The target is an Lcl C-terminal domain-containing protein from Chromatiaceae.

Target sequence: MPLRSRTLTMGTCLALSLLVTGGAGAQTERPCEHDARASGTAERFVDLGDGTLLDKARGLEWKRCSEGQEWVADAGTCRGWAAVYNWPEALAYAEEVRFAGHQDWRVPTREELHSIVVPGCTAPAIDLGQFPATPAFAYWSATPFEYFDRLAWAVYFKSGETGYSPRDYGYFHVRLVRDAQESGTSGEGDRQP

Starting binder sequence: DEEELDEIFKDQEEMMKEFAKEFSAALAAGDKEGMEAALEKFDKQAERKKEQLEKMKELIKRL

A model of the two together, with the target as the first chain:
């Protein structure tokens, strides 16, 4: 059973110390290759066939690939390295993205981003069947850290933990999301009012 | 190349872990001076590694 693609992430490649996974339950490096831990996500997400997922639990639509990667429809996977951005770059980048016929992609809030963490999986703490080739590294949220204006919230997909990091010097990955049109009330897609 | 990117990401991870440990400890203690010190330390480390960070971004674009 592959731990993901050959070199899922820098941390995952180096941390293929699966030889130590017999130690402590949830703290051991166990990617979502354990079907029972990831099985609940299959009911939550609908593959729309265009490199996006409808998230029925949240009324969201997610890009399956991290930004910088290419969705490869024939293989059902993401190829290439995920790009990195500081926080202002991530927010600005999201405003320019056009994908799958949509123009209203955005960086997810902290809560939205954390919602795709799969508890009990590590390195990365996500269902790789839904989000292929996800690096086990930090991802920006759009949520500023309320108590200190030089920081913003991120999710660390090696462990699934949320944390805060410097906006200008933290270079993290980005996964984009949008409000799903099928959930009904948003007539305001940025493509057309 | 991939090996060089792996090393850069590992260095970034270590910097971030150190920052998070120091800042969160200071935050939990209400230690404003400690919070600022952790940020200043992180800023200095990031500045020293600025060329490495730009190299990371360029390598990713080519891969």
């Amino acid at each position: 059973m592959p731990l993901r693609s050959r070199t899922l992430t820098m941390g995952t490649c180096l941390a293929l110390s699966l030889l130590v996974t017999g130690g402590a339950g949830a703290q051991t490096e166990r990617p979502c290759e354990h079907d029972a831990r990831a099985s609940g996500t299959a009911e939550r997400f609908v593959d729309l066939g265009d490199g996006t997922l409808l998230d029925k639990a949240r009324g969201l639509e997610w890009k399956r690939c991290s930004e910088g990667q290419e969705w490869v429809a024939d293989a059902g996977t993401c190829r290439g390295w995920a790009a990195v951005y500081n926080w202002p770059e991530a927010l600005a980048y999201a405003e320019e993205v056009r994908f799958a016929g949509h123009q209203d992609w955005r960086v997810p809030t902290r809560e939205e981003l954390h919602s795709i963490v799969v508890p009990g999986c590590t390195a990365p703490a996500i269902d790789l069947g839904q989000f292929p080739a996800t690096p086990a590294f930090a991802y920006w949220s759009a949520t500023p850290f309320e108590y200190f204006d030089r920081l913003a919230w991120a999710v660390y997909f090696k462990s699934g933990e949320t944390g805060y990091s410097p906006r200008d010097y933290g270079y993290f990955h980005v996964r984009l999301v949008r409000d799903a049109q099928e959930s009904g009330t948003s007539g305001e897609g940025d493509r057309q009012p | 190349d991939e090996e060089e990117l792996d090393e850069i990401f590992k260095d970034q991870e270590e910097m971030m872990k150190e920052f998070a440990k120091e800042f969160s400890a200071a935050l939990a203690a209400g230690d404003k001076e400690g919070m600022e010190a952790a940020l200043e330390k992180f800023d200095k480390q990031a500045e020293r590694k600025k060329e490495q960070l730009e190299k990371m971004k360029e390598l990713i674009k080519r891969l």

Every complex described here is a computed model, and every binding outcome is a prediction drawn from those models rather than a measurement.

## Step 1: position 20

True or false: with tyrosine in place of Ala20, the binder is no longer predicted to bind as well as the template, our best design so far.

Result: False; predicted binding improves. Ala20, in the binder's first helix, makes no steady contact, whereas tyrosine lies against Gly163 and Tyr164 on a target strand. Glycine has no side chain, which probably leaves room for a flat ring. The binder's Met35 also gains contact with target Phe148. Tyr20 joins the template.

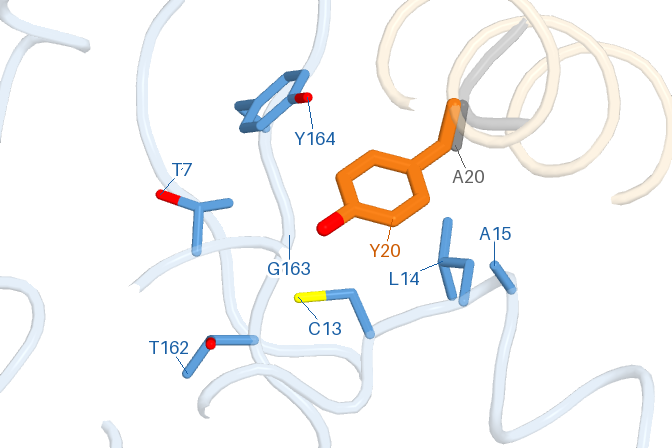
Tyrosine (orange) in place of Ala20 (gray, overlaid from the old binder), with target residues including Gly163 and Tyr164 in blue. Only one of the repeated predictions is pictured each time, with dashes for its possible hydrogen bonds; the description keeps to bonds found in a majority of the models.

## Step 2: position 13

A quick check on lysine in place of Glu13: gain, loss, or wash?

Result: A large predicted loss. The first-helix glutamate rests against the target's Tyr156, hydrogen-bonds to it and forms a salt bridge with target Lys158. Lysine keeps none of this, and its positive charge is probably unwelcome near Lys158. The binder's Met16 and Lys17 lose Tyr156 too. Glu13 stays.

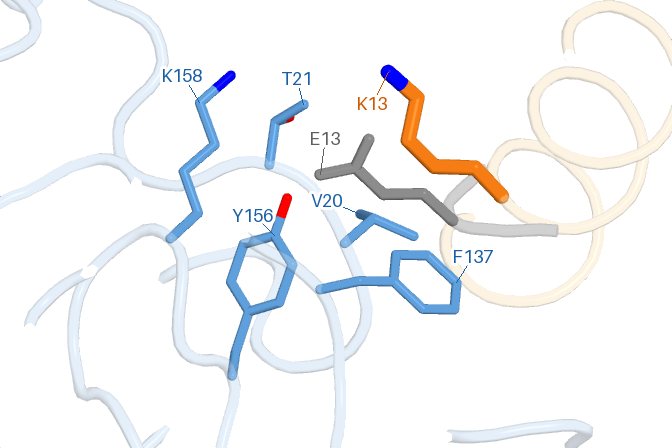
Lysine in place of Glu13, with target Phe137, Tyr156 and Lys158.

## Step 3: position 16

Would phenylalanine in place of Met16 disrupt binding to the target?

Result: No, predicted binding looks undisturbed. Methionine reaches from the first helix to the target's Tyr156 and Phe172. The ring keeps Phe172 but trades Tyr156 for Gly170, apparently an even exchange of nonpolar contact. The template keeps methionine.

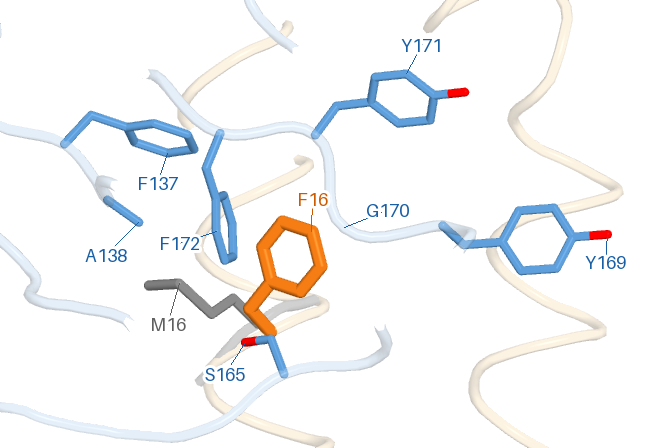
Phenylalanine in place of Met16, with target Phe137, Gly170 and Phe172.

## Step 4: position 28

May I ask whether tyrosine in place of Ala28 is bad news for binding?

Result: Neither good nor bad, the model says. At this first-helix position, neither residue touches the target steadily. An aromatic ring presumably needs a surface within reach to be useful, and this one is not carried forward.

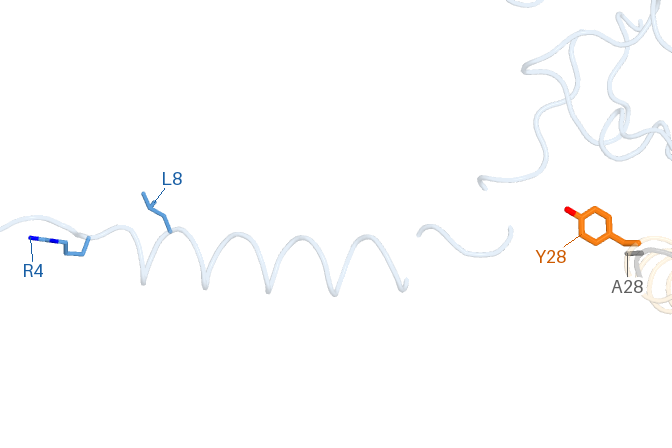
Tyrosine in place of Ala28, with target Arg4 and Leu8.

## Step 5: positions 1, 24 and 44

True or false: with leucine in place of Asp1, glutamate in place of Ser24 and alanine in place of Lys44, predicted binding falls short of the template's.

Result: True, by a wide margin. Positions 1 and 44 have no steady target contact before or after, and either residue at 24 only grazes target Tyr164. Elsewhere the binder's Tyr20 gains hydrogen bonds, while its Phe9 loses target Val84 and its Met16 and Lys17 lose target Tyr156. These shifts do not clearly explain so large a drop. All three replacements are discarded.

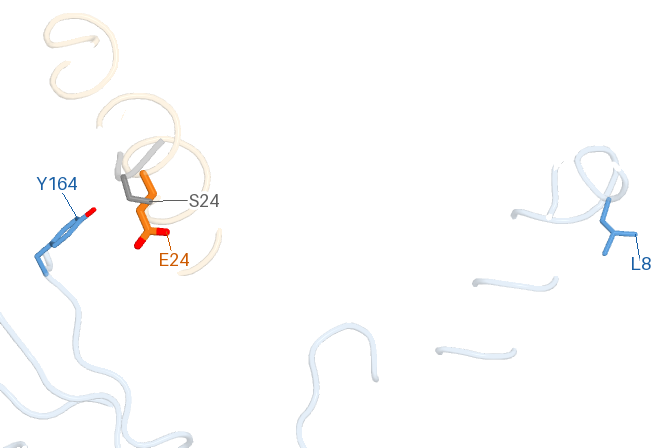
Glutamate in place of Ser24, with target Leu8 and Tyr164.

## Step 6: position 17

Isoleucine in place of Lys17: is that a gain, a loss, or a wash?

Result: A predicted gain. Lysine lies against the target's Tyr156 and isoleucine merely brushes it, so added contact is not the explanation. In the starting model, however, this first-helix lysine sits close to the target's Lys158, and removing it may relieve repulsion between like charges. Ile17 enters the template.

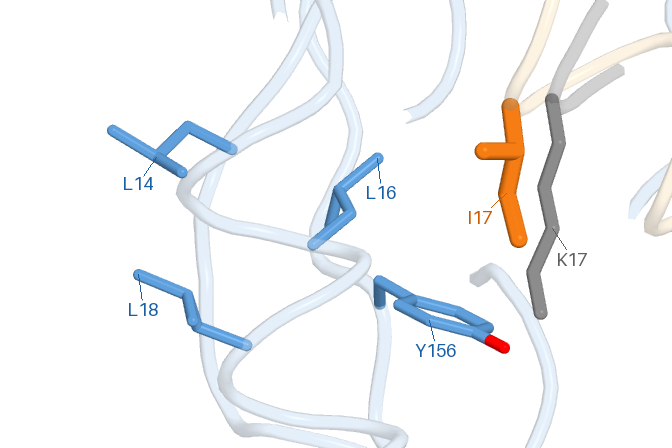
Isoleucine in place of Lys17, with target Leu14, Leu16, Leu18 and Tyr156.

## Step 7: positions 16, 42 and 53

Would binding suffer with phenylalanine in place of Met16, histidine in place of Phe42 and alanine in place of Leu53?

Result: No, the model predicts it is enhanced. Phe16 keeps methionine's target partners, Tyr156 and Phe172, and adds Phe137 and Ala138. In the second helix, His42 gives up target Pro166 but retains Tyr169, and Ala53 still touches target Tyr171. The binder's Asp43 gains hydrogen bonds to Tyr169.

Smaller side chains may let that helix settle closer against the target's loop. Still, no single replacement can take the credit, and Phe16 alone makes no difference in step 3. All three pass into the template.

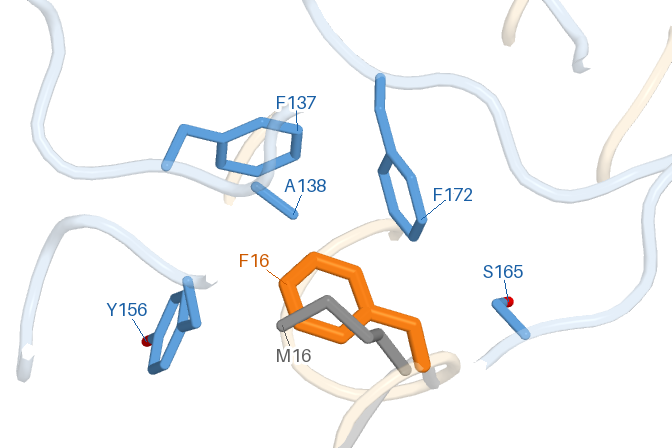
Phenylalanine in place of Met16, with target Phe137, Ala138, Tyr156 and Phe172.

## Step 8: positions 17, 20 and 57

If you don't mind my asking, are valine in place of Ile17, serine in place of Tyr20 and asparagine in place of Lys57 bad news?

Result: Yes, very bad news for predicted binding. Ile17 touches target Tyr156 in the current template, and the shorter valine falls out of reach. Serine surrenders the ring's contact with target Gly163 and hardly meets Tyr164. Asn57, in the second helix, hydrogen-bonds to the backbone of target Val84 but loses lysine's salt bridge to Glu89. Any of these losses could matter, and the template stands.

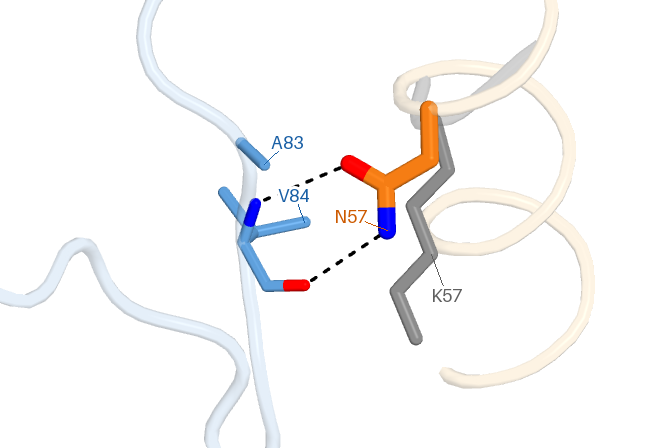
Asparagine in place of Lys57, overlaid with target Ala83 and Val84.

## Step 9: positions 13, 17 and 23

True or false: with lysine in place of Glu13, serine in place of Ile17 and tryptophan in place of Phe23, the binder no longer matches the template.

Result: True; predicted binding is far worse, and the model cannot place the binder reliably, so the new contacts are unknown. In the template, Glu13 and Ile17 meet target Tyr156, while Phe23 nestles among target Phe148, Leu151 and Tyr164. Tryptophan might crowd that site, but Lys13 is damaging by itself in step 2 and could account for the drop. Nothing is kept.

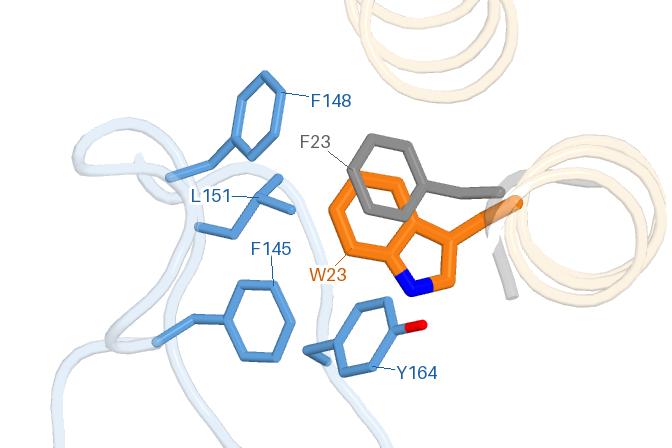
Tryptophan in place of Phe23, laid onto the earlier pose beside target Phe145, Phe148, Leu151 and Tyr164.

## Step 10: positions 20, 43 and 57

Gain, loss, or wash for lysine in place of Tyr20, glutamate in place of Asp43 and arginine in place of Lys57?

Result: A heavy predicted loss. Lys20 loses target Tyr164, though it finds a salt bridge to Glu161 and a hydrogen bond to the backbone of Thr162. Arg57 preserves the bridge to target Glu89. Glu43, however, loses aspartate's bridge to target Arg150 and its hydrogen bonds to Tyr169. The new polar contacts apparently cannot make up for what is lost, so the template is unchanged.

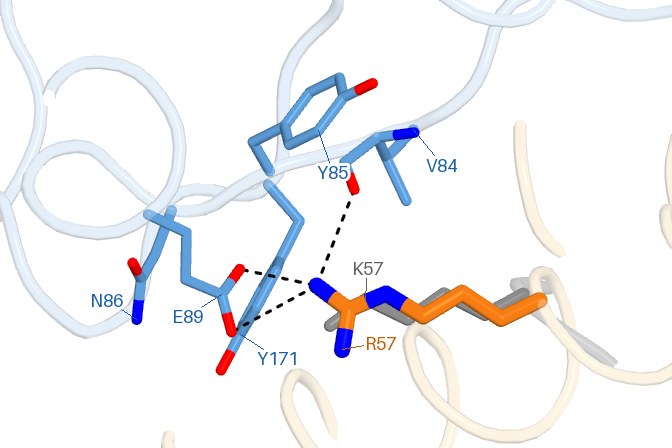
Arginine in place of Lys57, overlaid with target Val84, Glu89 and Tyr171.

## Step 11: positions 17, 49 and 57

Would methionine in place of Ile17, methionine in place of Lys49 and leucine in place of Lys57 disrupt binding?

Result: Yes, severely, in the prediction. The methionines keep their predecessors' target partners, Tyr156 and Tyr169 respectively. Leucine touches target Ala83 and Val84 but has no charge to pair with Glu89. That missing salt bridge is a plausible cause, as in step 8, although neither step isolates it. All three are set aside.

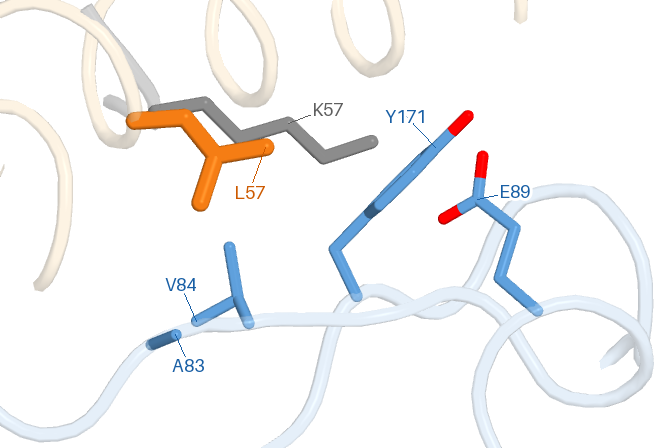
Leucine in place of Lys57, with target Ala83, Val84 and Glu89.

## Step 12: position 39

Might I ask whether alanine in place of Leu39 spells trouble?

Result: Yes, the predicted damage is large. Both residues touch the target's Phe148 from the second helix, but a methyl group probably covers much less of that ring than leucine does. The binder's Asp43 and Lys50 also lose nonpolar contact with target Tyr169 and Tyr171 respectively. Leu39 stays.

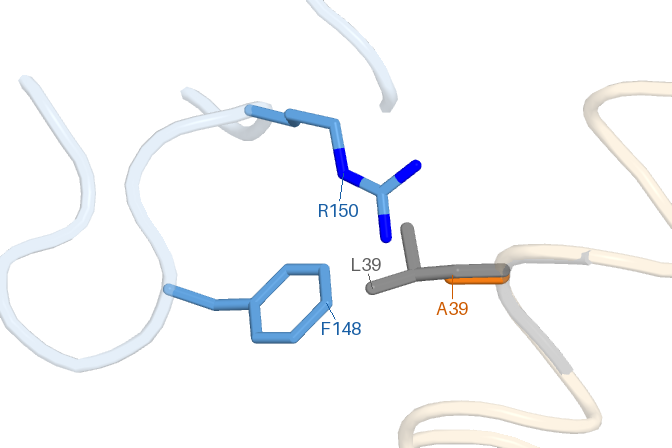
Alanine in place of Leu39, overlaid with target Phe148 and Arg150.

## Step 13: position 5

True or false: with alanine in place of Leu5, the binder no longer binds as well as the template.

Result: True; it is predicted to bind far less well. Leucine, early in the first helix, lies against the target's Trp81, and alanine cannot reach it. Uncovering part of that broad ring likely costs hydrophobic burial. Farther away, the binder's Asp43 lets go of target Tyr169. The template retains Leu5.

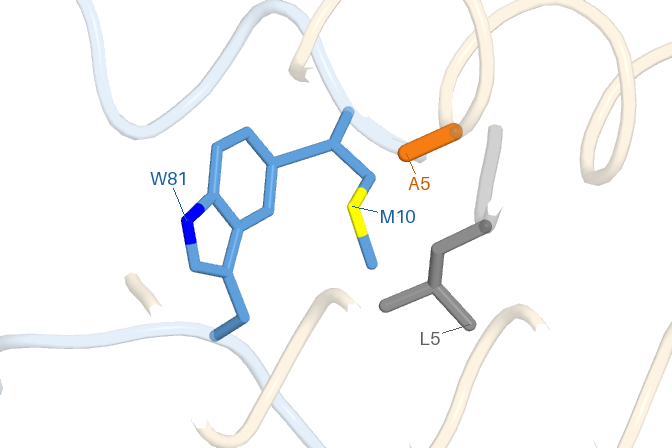
Alanine in place of Leu5, with target Met10 and Trp81.

## Step 14: positions 19, 36 and 63

A quick check on methionine in place of Phe19, aspartate in place of Glu36 and methionine in place of Leu63: gain, loss, or wash?

Result: A predicted loss. Phe19 spans the target's Leu151, Ser165 and Pro166, whereas the slimmer methionine holds only Pro166. Position 36 goes from no steady contact to skimming target Phe148, and position 63 stays on target Trp81. The missing ring is the likeliest cause, though it is not tested alone. None is adopted.

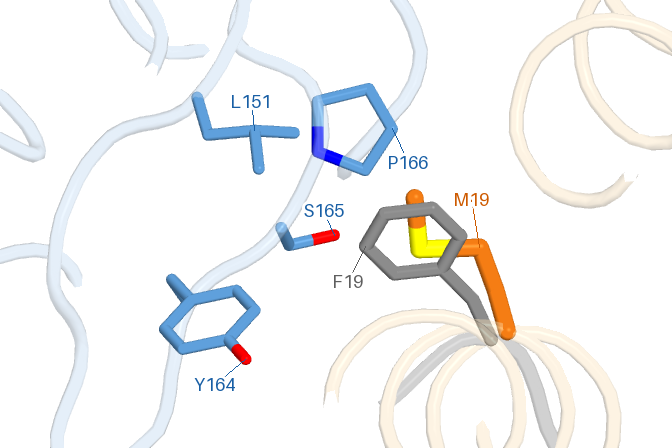
Methionine in place of Phe19, with target Leu151, Ser165 and Pro166.

## Step 15: position 56

Would leucine in place of Met56 upset binding?

Result: Yes, predicted binding weakens. Both residues touch the target's Val84, so the local contacts do not explain it. The binder's Asp43 does lose its hold on target Tyr169, perhaps because branched leucine seats the second helix differently from flexible methionine. Met56 remains.

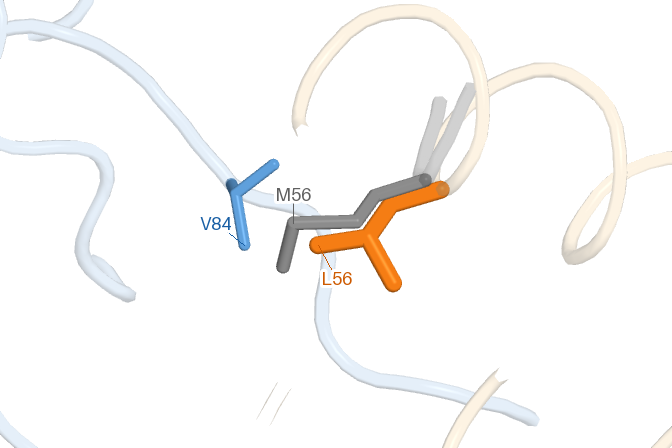
Leucine in place of Met56, with target Val84.

## Step 16: positions 2, 5 and 43

May I ask whether glutamine in place of Glu2, isoleucine in place of Leu5 and glutamate in place of Asp43 are bad news?

Result: Yes, predicted binding drops sharply. Gln2 meets target Trp81 more fully than glutamate does, and Ile5 stays on that ring. Glu43 keeps the bridge to target Arg150 and a hydrogen bond to Tyr169, but loses the one involving backbone. The longer acid may fit poorly, as step 10 also suggests, yet such modest changes leave the size of the drop unexplained. The template holds.

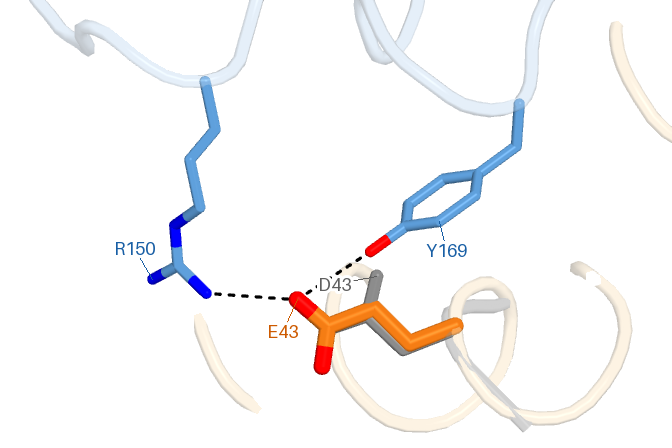
Glutamate in place of Asp43, overlaid with target Arg150 and Tyr169.

## Step 17: position 63

True or false: with asparagine in place of Leu63, the binder falls behind the template.

Result: False; it is predicted to bind about as well. The binder's last residue goes from resting on target Trp81 to scarcely touching it. Unlike Leu5, this leucine seems dispensable, perhaps because a chain end is loosely held. With nothing gained, Leu63 stays.

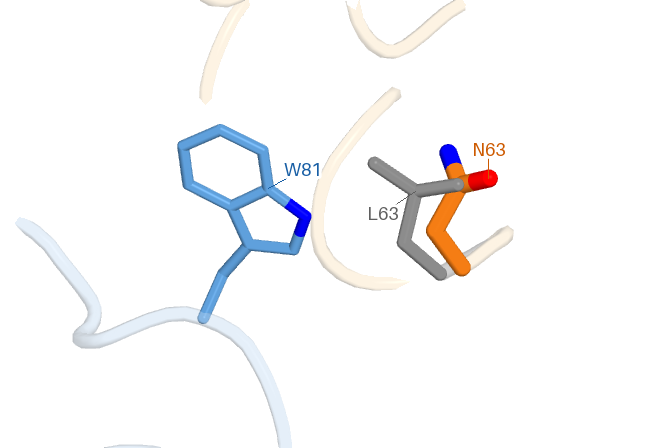
Asparagine in place of Leu63, overlaid with target Trp81.

## Step 18: position 16

And leucine in place of Phe16: gain, loss, or wash?

Result: A predicted wash. Leucine loses the target's Phe137, Ala138 and Tyr156 but keeps Phe172. Methionine, phenylalanine and leucine all reach Phe172, suggesting that a sizable nonpolar side chain there is enough. The template keeps Phe16.

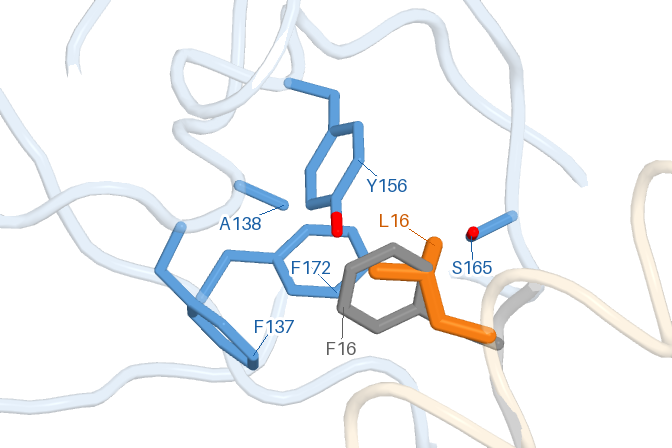
Leucine in place of Phe16, with target Phe137, Ala138, Tyr156 and Phe172.

## What this target wants

The best design is the template from step 7, carrying Phe16, Ile17, Tyr20, His42 and Ala53. Its interface is modelled with confidence, and its predicted binding is far better than the starting binder's.

Final sequence: DEEELDEIFKDQEEMFIEFYKEFSAALAAGDKEGMEAALEKHDKQAERKKEQAEKMKELIKRL

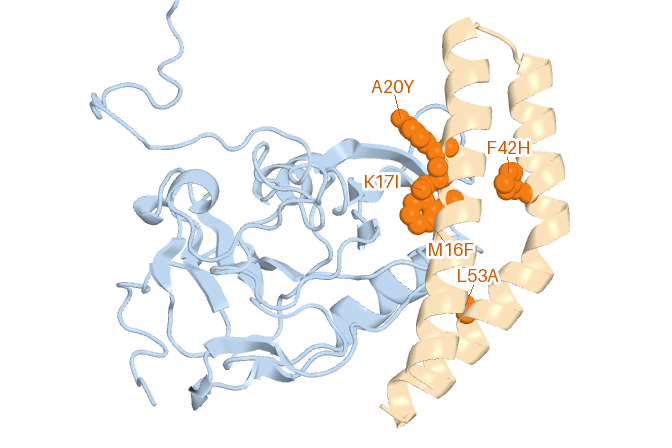
The final complex, with the target pale blue, the binder pale orange and side chains that differ from the start as orange spheres.

The predictions favor substantial nonpolar side chains over the target's aromatic surface. Binder Leu5 on target Trp81, Leu39 on Phe148 and Tyr20 on Gly163 and Tyr164 each have support from a single replacement, as does methionine over leucine at 56. The binder's Phe9, Phe19 and Phe23 add broad contacts, though none is tested alone. Position 16 accepts several large nonpolar residues, and position 63 tolerates a polar one. His42 and Ala53, beside target Tyr169 and Tyr171, are supported only together with Phe16.

The models also favor matched charges: binder Glu13 with target Lys158 and, less certainly, Asp43 with Arg150 and Lys57 with Glu89. They argue against lysine at binder positions 13 or 17, near target Lys158, and against trimming Leu5 or Leu39 to alanine. More tentatively, they discourage lengthening Asp43, removing the charge at 57 or giving up the rings at 19 and 20.